Residue replacements in a minibinder against RecX

The target was the regulatory protein RecX from Pseudovibrio.

Target sequence: MGKKISSEYLRRAALHYLNRYSASEDSLRRVLKRKIERRAREAEEEPYEYYELIEPVVAFCREHSFIDDLRFAQSKIRSGTVKGKSKSRIKLELSAKGVSGENIQTAFDDEEHDDQRAAISYAKRRRLGPWRTKPKEERRDKELASLVRAGFPYSLSQKIVDMTLEEAEDIIYAAVL

Starting binder sequence: SAEARELEKQLSEALEEKREYREDYGGDSDEGREVIEEYEEEIRILRRALANARASDDDDDDD

The predicted pose of the binder on its target:
Amino acid sequence: MGKKISSEYLRRAALHYLNRYSASEDSLRRVLKRKIERRAREAEEEPYEYYELIEPVVAFCREHSFIDDLRFAQSKIRSGTVKGKSKSRIKLELSAKGVSGENIQTAFDDEEHDDQRAAISYAKRRRLGPWRTKPKEERRDKELASLVRAGFPYSLSQKIVDMTLEEAEDIIYAAVL
Amino acid sequence: SAEARELEKQLSEALEEKREYREDYGGDSDEGREVIEEYEEEIRILRRALANARASDDDDDDD
């Protein structure tokens, strides 16, 4: 049995969603919009009148610290570094999620992202450079292009494609303080 | 334009790289599937950038 669309309905939906998922404010707005559209369709109503309820619900969640774009950004930087994402790529993804430039900058100041370790992780996951399985002479230019396309600086990318497996493993296993 | 041609090259490279990875390493592990998903996201970004560059080229041609 469907409930009528209201501020209370949407607030409960927001809290239910945030209890299960880490989200940016913009992601929450999209979730609430889809919730409105689904319920309006079931009730054979136009959803447009209910969209204005979204922002007050997001503001409520922000004011009560149920959602926090800085915390979201910090988490994404940590996981992105492990997955081998460049600083440039993580910035792009956070911006696409609606995180402000100020929050992105603050999050990077806090997390001390290591682009070299990320580039090595990228190479390992993609079987490039130290981990290539085909002749270097055939692969080097493509591997270099891949790293640059992923957002790593050109000089770092050159270092990675020419790096030995021993060098790469020494960096990966070095203590992080 | 030079921007559109560079993006076309990058898109072609990313598509070929994804195909090669899938053939050689993909489909057998969680990590391989994650890498394929990462290629798909990169390709989506490049396609959006290329579309924007082509739209800008059309606007500039009206000068």
């Amino acid at each position: 049995m469907g409930k009528k669309i209201s501020s209370e309905y949407l607030r409960r939906a927001a809290l239910h969603y945030l209890n299960r998922y880490s989200a940016s404010e913009d992601s929450l707005r999209r979730v609430l919009k889809r919730k409105i559209e689904r319920r309006a369709r079931e009730a054979e109503e136009e959803p447009y009148e209910y969209y204005e309820l979204i922002e007050p619900v997001v503001a409520f969640c922000r004011e009560h610290s149920f959602i926090d774009d800085l915390r979201f950004a910090q988490s994404k930087i940590r996981s992105g570094t492990v997955k081998g994402k460049s600083k440039s790529r993580i910035k792009l993804e956070l911006s696409a999620k609606g995180v402000s430039g100020e929050n992105i900058q603050t999050a990077f100041d806090d997390e001390e992202h290591d682009d070299q370790r990320a580039a090595i992780s990228y190479a390992k996951r993609r079987r490039l450079g130290p981990w290539r399985t085909k002749p270097k002479e055939e692969r080097r230019d493509k591997e270099l292009a891949s790293l640059v396309r992923a957002g790593f600086p050109y000089s770092l990318s050159q270092k990675i494609v020419d790096m030995t497996l021993e060098e790469a493993e020494d960096i990966i296993y070095a203590a992080v303080l | 334009s030079a921007e559109a041609r560079e993006l076309e090259k990058q898109l072609s490279e990313a598509l070929e790289e994804k195909r090669e990875y899938r053939e050689d390493y993909g489909g057998d592990s969680d990590e391989g599937r994650e890498v394929i998903e990462e290629y798909e996201e990169e390709i989506r970004i490049l396609r959006r950038a290329l579309a924007n560059a082509r739209a800008s080229d059309d606007d500039d041609d009206d000068d």

Every structure and every effect on binding described here was predicted by computation, not measured.

1. I45F and A49R were made in the binder's second helix, and predicted affinity rose over the starting design. Ile45 had only grazed target Arg89, whereas Phe45 lay against target Arg89, Leu92 and Glu93. Arg49 brushed target Leu92, where alanine had made no lasting contact. Binder Glu41 and Glu42 gained salt bridges to target Lys85 and Arg149, respectively, although Glu41 also neared the like charge of target Glu93 and binder Glu38 lost its bridge to target Arg126. The broad ring plausibly covered a surface that isoleucine could not reach, but neither replacement was tested alone. This variant became the reference, the best design so far and the basis for further trials.

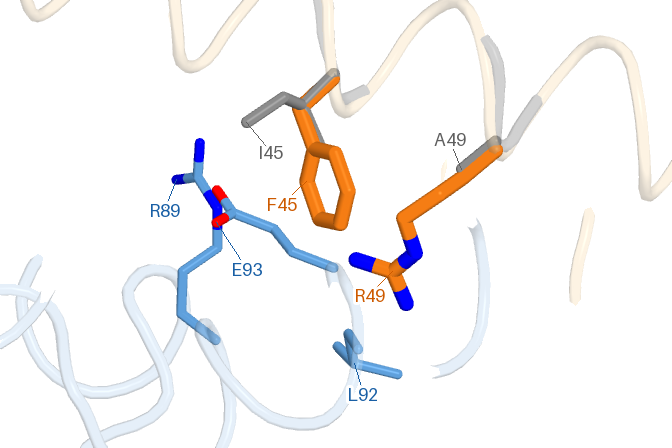
I45F and A49R near target Arg89, Leu92 and Glu93, with the old binder laid onto the new pose; old side chains are gray, new ones orange and target residues blue. Each close-up shows one of several predicted models, with close polar atoms joined by dashes; the text goes by what most predictions agree on, which may be fewer bonds.

2. With E20D and E38Q, predicted affinity fell far below that of the reference. Binder Glu20 had formed salt bridges with target Arg139 and Lys142, and binder Glu38 with target Arg125. The variant docked differently, with Asp20 just reaching target Lys97, and Gln38 resting on target Arg89 and hydrogen-bonding to the backbone of target Arg149. Shortening one acid and neutralizing the other probably weakened the charge pairing that positioned the binder.

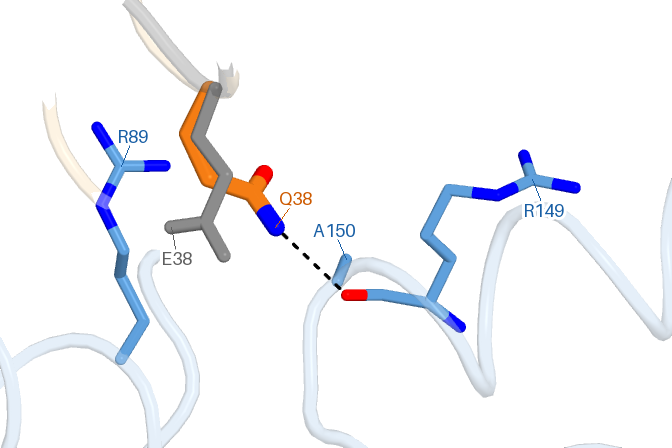
E38Q with target Arg89, Arg149 and Ala150, the old binder laid onto the new pose.

3. The pair E31D and R49F was computed to be unfavorable. Asp31 lost the faint contact of Glu31 with target Arg127, while Phe49 settled against target Leu92 and Ala96. Binder Arg48 also came close to target Lys97, and repulsion between them may have outweighed the added packing.

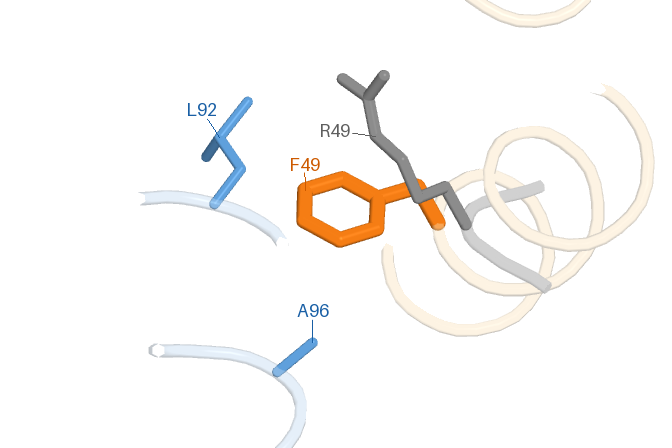
R49F beside target Leu92 and Ala96.

4. E31Q with V35W was predicted to be severely damaging. In the reference, binder Val35 sat against target Arg125, and binder Glu31 skimmed target Arg127. The variant could not be placed reliably, so its contacts were unknown. Tryptophan may have been too bulky for the space that valine occupied.

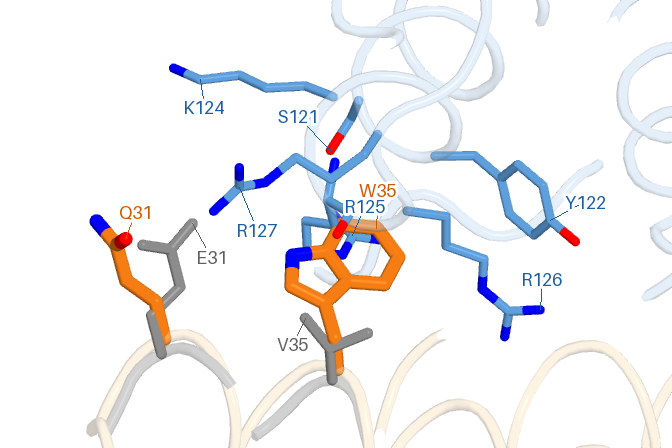
V35W and E31Q laid onto the earlier pose, near target residues including Tyr122, Arg125 and Arg127.

5. The predicted effect of F45I and D63Q was negative. Ile45 kept only a glancing contact with target Arg89, and the bridges from binder Glu41 to target Lys85 and binder Glu42 to target Arg149 disappeared, while binder Glu38 regained target Arg126. Binder position 63 made no stable contact in either form. Since Arg49 was still in the binder, the result pointed to Phe45 as the likely source of the gain in trial 1.

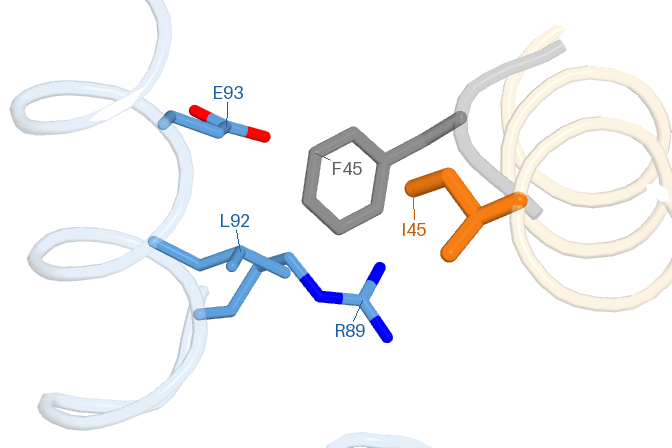
F45I facing target Arg89, Leu92 and Glu93.

6. Combining E42W with F45I made predicted affinity fall steeply. Binder Glu42 had bridged target Arg126 and Arg149; Trp42 instead leaned on target Arg89 and Leu92, and Ile45 met target Glu93 and Ala96. The binder shifted, and its first helix lost contacts, including the bridge from Glu20 to target Arg139. The new packing apparently could not make up for losing both the acid and the phenyl ring.

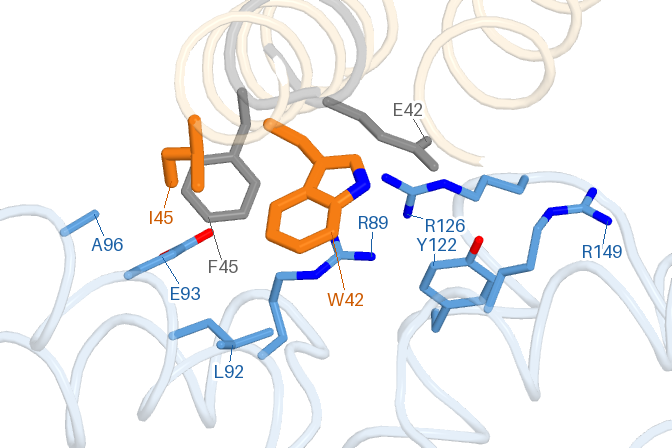
E42W and F45I among target residues including Arg89, Leu92, Arg126 and Arg149.

7. D28E and A53S were predicted to be tolerated, with essentially no change. Neither binder position, one in a loop and one in the second helix, held a contact with the target before or after, which fitted the neutral result. The reference was kept.

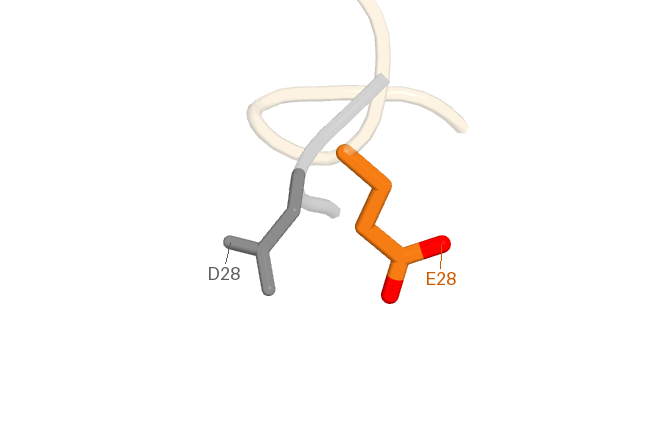
D28E, with no target residue close enough to be drawn.

8. Y21L together with E41W was computed to be highly unfavorable. Binder Tyr21 had hydrogen-bonded to the backbone of target Arg125 and rested on target Arg126, while binder Glu41 had paired with target Lys85 and Arg89. No dependable pose emerged for the variant. Removing polar anchors from both helices was a likely cause, though their shares could not be separated.

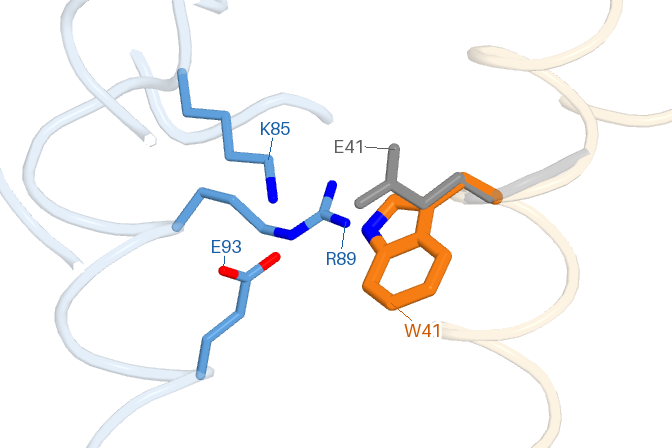
E41W laid onto the earlier pose, with target Lys85, Arg89 and Glu93.

9. Predicted affinity held about level after E17D and E38D. Asp17 kept the salt bridge to target Arg149 but lost the hydrogen bond to target Ser146. Asp38 still paired with target Arg125, though it no longer packed against it. Charge seemed to matter more than reach at these positions. Neither replacement was carried forward.

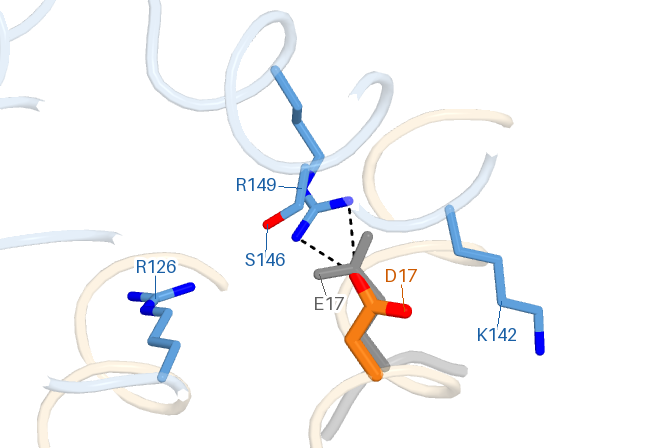
E17D with target Arg126, Lys142, Ser146 and Arg149.

10. K18E and F45I had a strongly negative predicted effect. Ile45 made no lasting contact, and the bridges from binder Glu41 to target Lys85 and binder Glu42 to target Arg149 were again lost. Binder position 18 did not engage the target as either residue, so the contacts did not clearly explain why the drop exceeded that in trial 5.

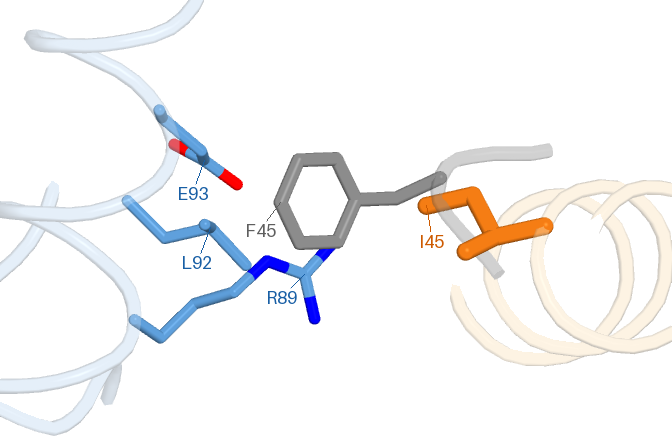
F45I near target Arg89, Leu92 and Glu93.

11. When Y25F accompanied F45I, predicted affinity fell sharply. Phe25 preserved the ring's packing against target Arg127 and Thr133 but, lacking a hydroxyl, lost the hydrogen bond to Thr133. The changes around Ile45 resembled those in trial 5, so the larger drop suggested that the hydroxyl of binder Tyr25 was useful.

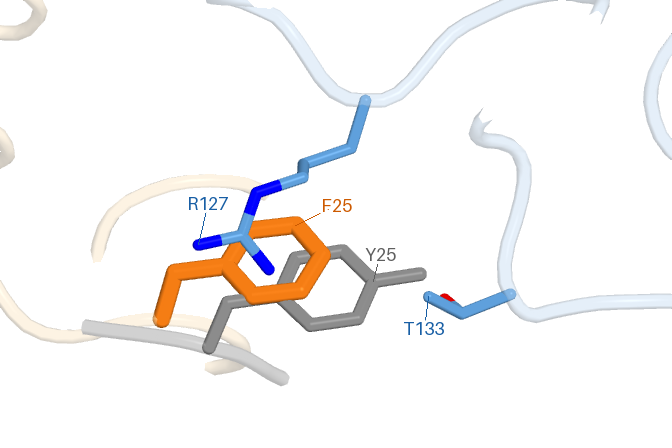
Y25F beside target Arg127 and Thr133.

12. The replacements E17D and Y21F were predicted to be very damaging. The binder adopted another pose: Asp17 paired with target Lys83 instead of Arg149, and Phe21 lay against target Glu93, Ala96 and Lys97, with a backbone hydrogen bond to the last. Because E17D had been tolerated in trial 9, suspicion fell on the missing hydroxyl of binder Tyr21, whose bond to the target's Arg125 backbone may have helped fix the orientation.

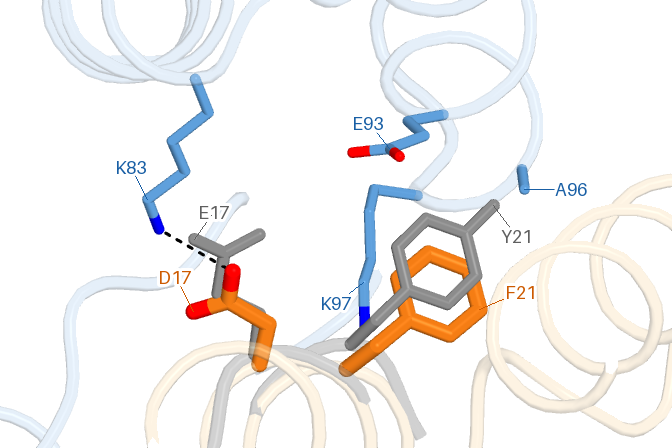
Y21F and E17D with target Lys83, Glu93, Ala96 and Lys97, the old binder laid onto the new pose.

13. Q10Y and V35T were predicted to be advantageous. Tyr10 lay against target Arg149 as glutamine had, but an aromatic ring can offer arginine a broader face and a cation–π interaction. Thr35, about the size of valine, exchanged packing against target Arg125 for a hydrogen bond to its backbone. Either could have produced the gain, and both were carried into the new reference.

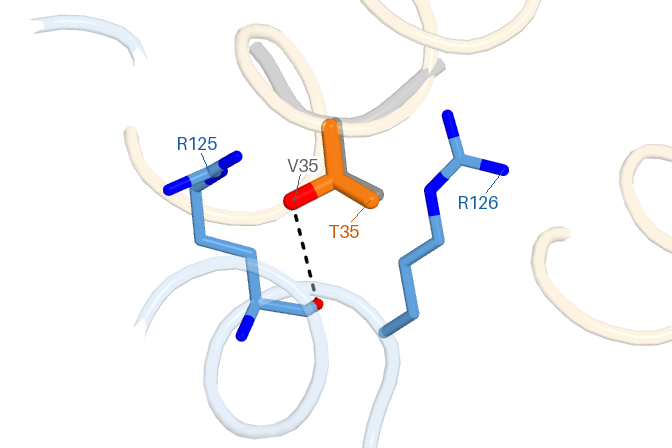
V35T next to target Arg125 and Arg126.

14. Against the new reference, D30P and E38D were computed to be neutral and were not kept. Binder position 30 stayed out of the interface. Asp38 retained the contacts with target Arg125 and added a bridge to target Arg126, and binder Thr35 gained packing against Arg125. Possibly offsetting this, binder Tyr21 lost its hydrogen bond and binder Ala14 its contact with target Arg149.

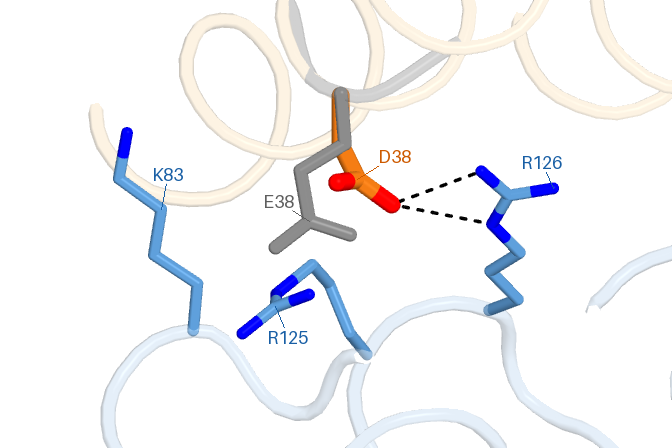
E38D with target Lys83, Arg125 and Arg126.

15. Pairing E38D with D63Q left predicted affinity about the same. Asp38 bridged target Arg125 and Arg126 but gave up packing against the former, and the hydrogen bond from binder Tyr21 was again absent. Binder Gln63 found no steady partner. Gains and losses appeared to cancel, and the reference stood.

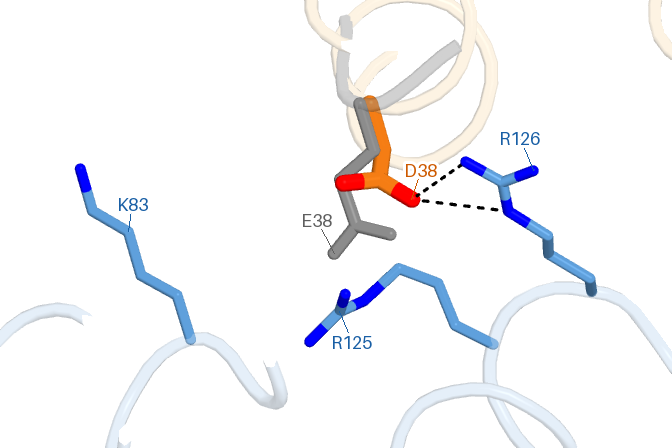
E38D near target Lys83, Arg125 and Arg126.

16. The predicted effect of E38D with D61G was negligible, and neither was adopted. The contacts changed as in trial 14, and binder position 61 had no stable contact before or after. The repeated pattern suggested that either acid served at binder position 38.

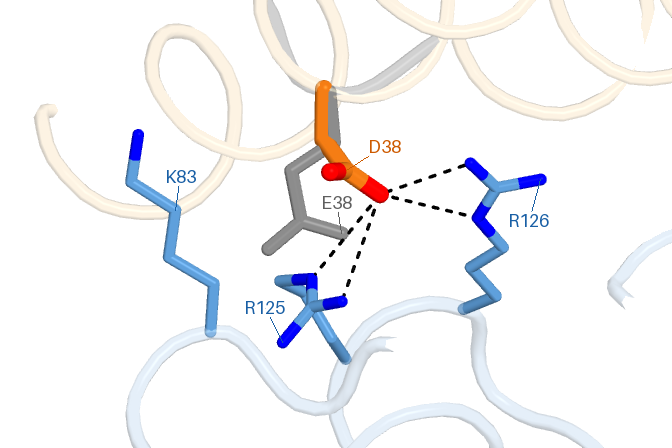
E38D alongside target Lys83, Arg125 and Arg126.

17. E13K and E17Y brought a large fall in predicted affinity. Both binder glutamates had paired with target Arg149, and Glu17 had also engaged target Arg126 and Ser146. The variant had no trustworthy pose. Removing both acids and placing a lysine by this basic surface probably spoiled the charge match.

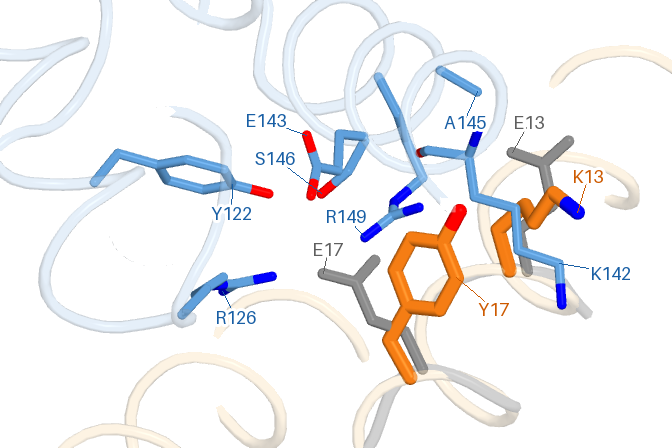
E17Y and E13K laid onto the earlier pose, near target residues including Arg126, Ser146 and Arg149.

The best design was the reference from trial 13, carrying Q10Y, V35T, I45F and A49R. Its interface was modelled with confidence, and its predicted affinity was far above that of the starting design.

Final binder sequence: SAEARELEKYLSEALEEKREYREDYGGDSDEGRETIEEYEEEIRFLRRRLANARASDDDDDDD

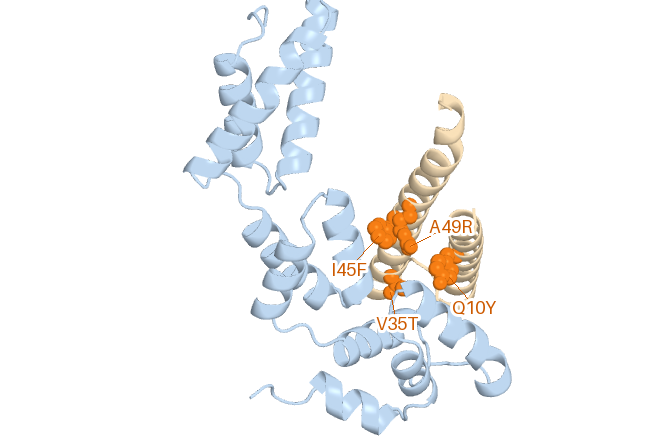
The final complex, with the target pale blue, the binder pale orange and side chains that differ from the start as orange spheres.

Overall, the predictions favored a binder that met this target's arginines and lysines with acids. On the binder's first helix, Glu13 and Glu17 faced target Arg149, Glu20 faced target Arg139 and Lys142, and Asp24 faced target Lys134. On the second, Glu38 paired with target Arg125, Glu41 with target Lys85 and Arg89, and Glu42 with target Arg126 and Arg149. Aspartate was tolerated at binder positions 17 and 38.

The predictions also favored well-placed rings and hydroxyls on the binder: Phe45 against target Arg89, Leu92 and Glu93, Tyr21 bonded to the backbone of target Arg125, and Tyr25 bonded to target Thr133. Binder Tyr10 and Thr35 were favored as a pair, while binder Tyr39 rested on target Arg126 and was never varied.

The changes to avoid, all inferred from paired replacements, were removing interface acids, shortening binder Glu20, dropping the hydroxyls of binder Tyr21 or Tyr25, returning position 45 to isoleucine, and putting tryptophan at 35, 41 or 42. Replacements away from the interface showed no predicted benefit.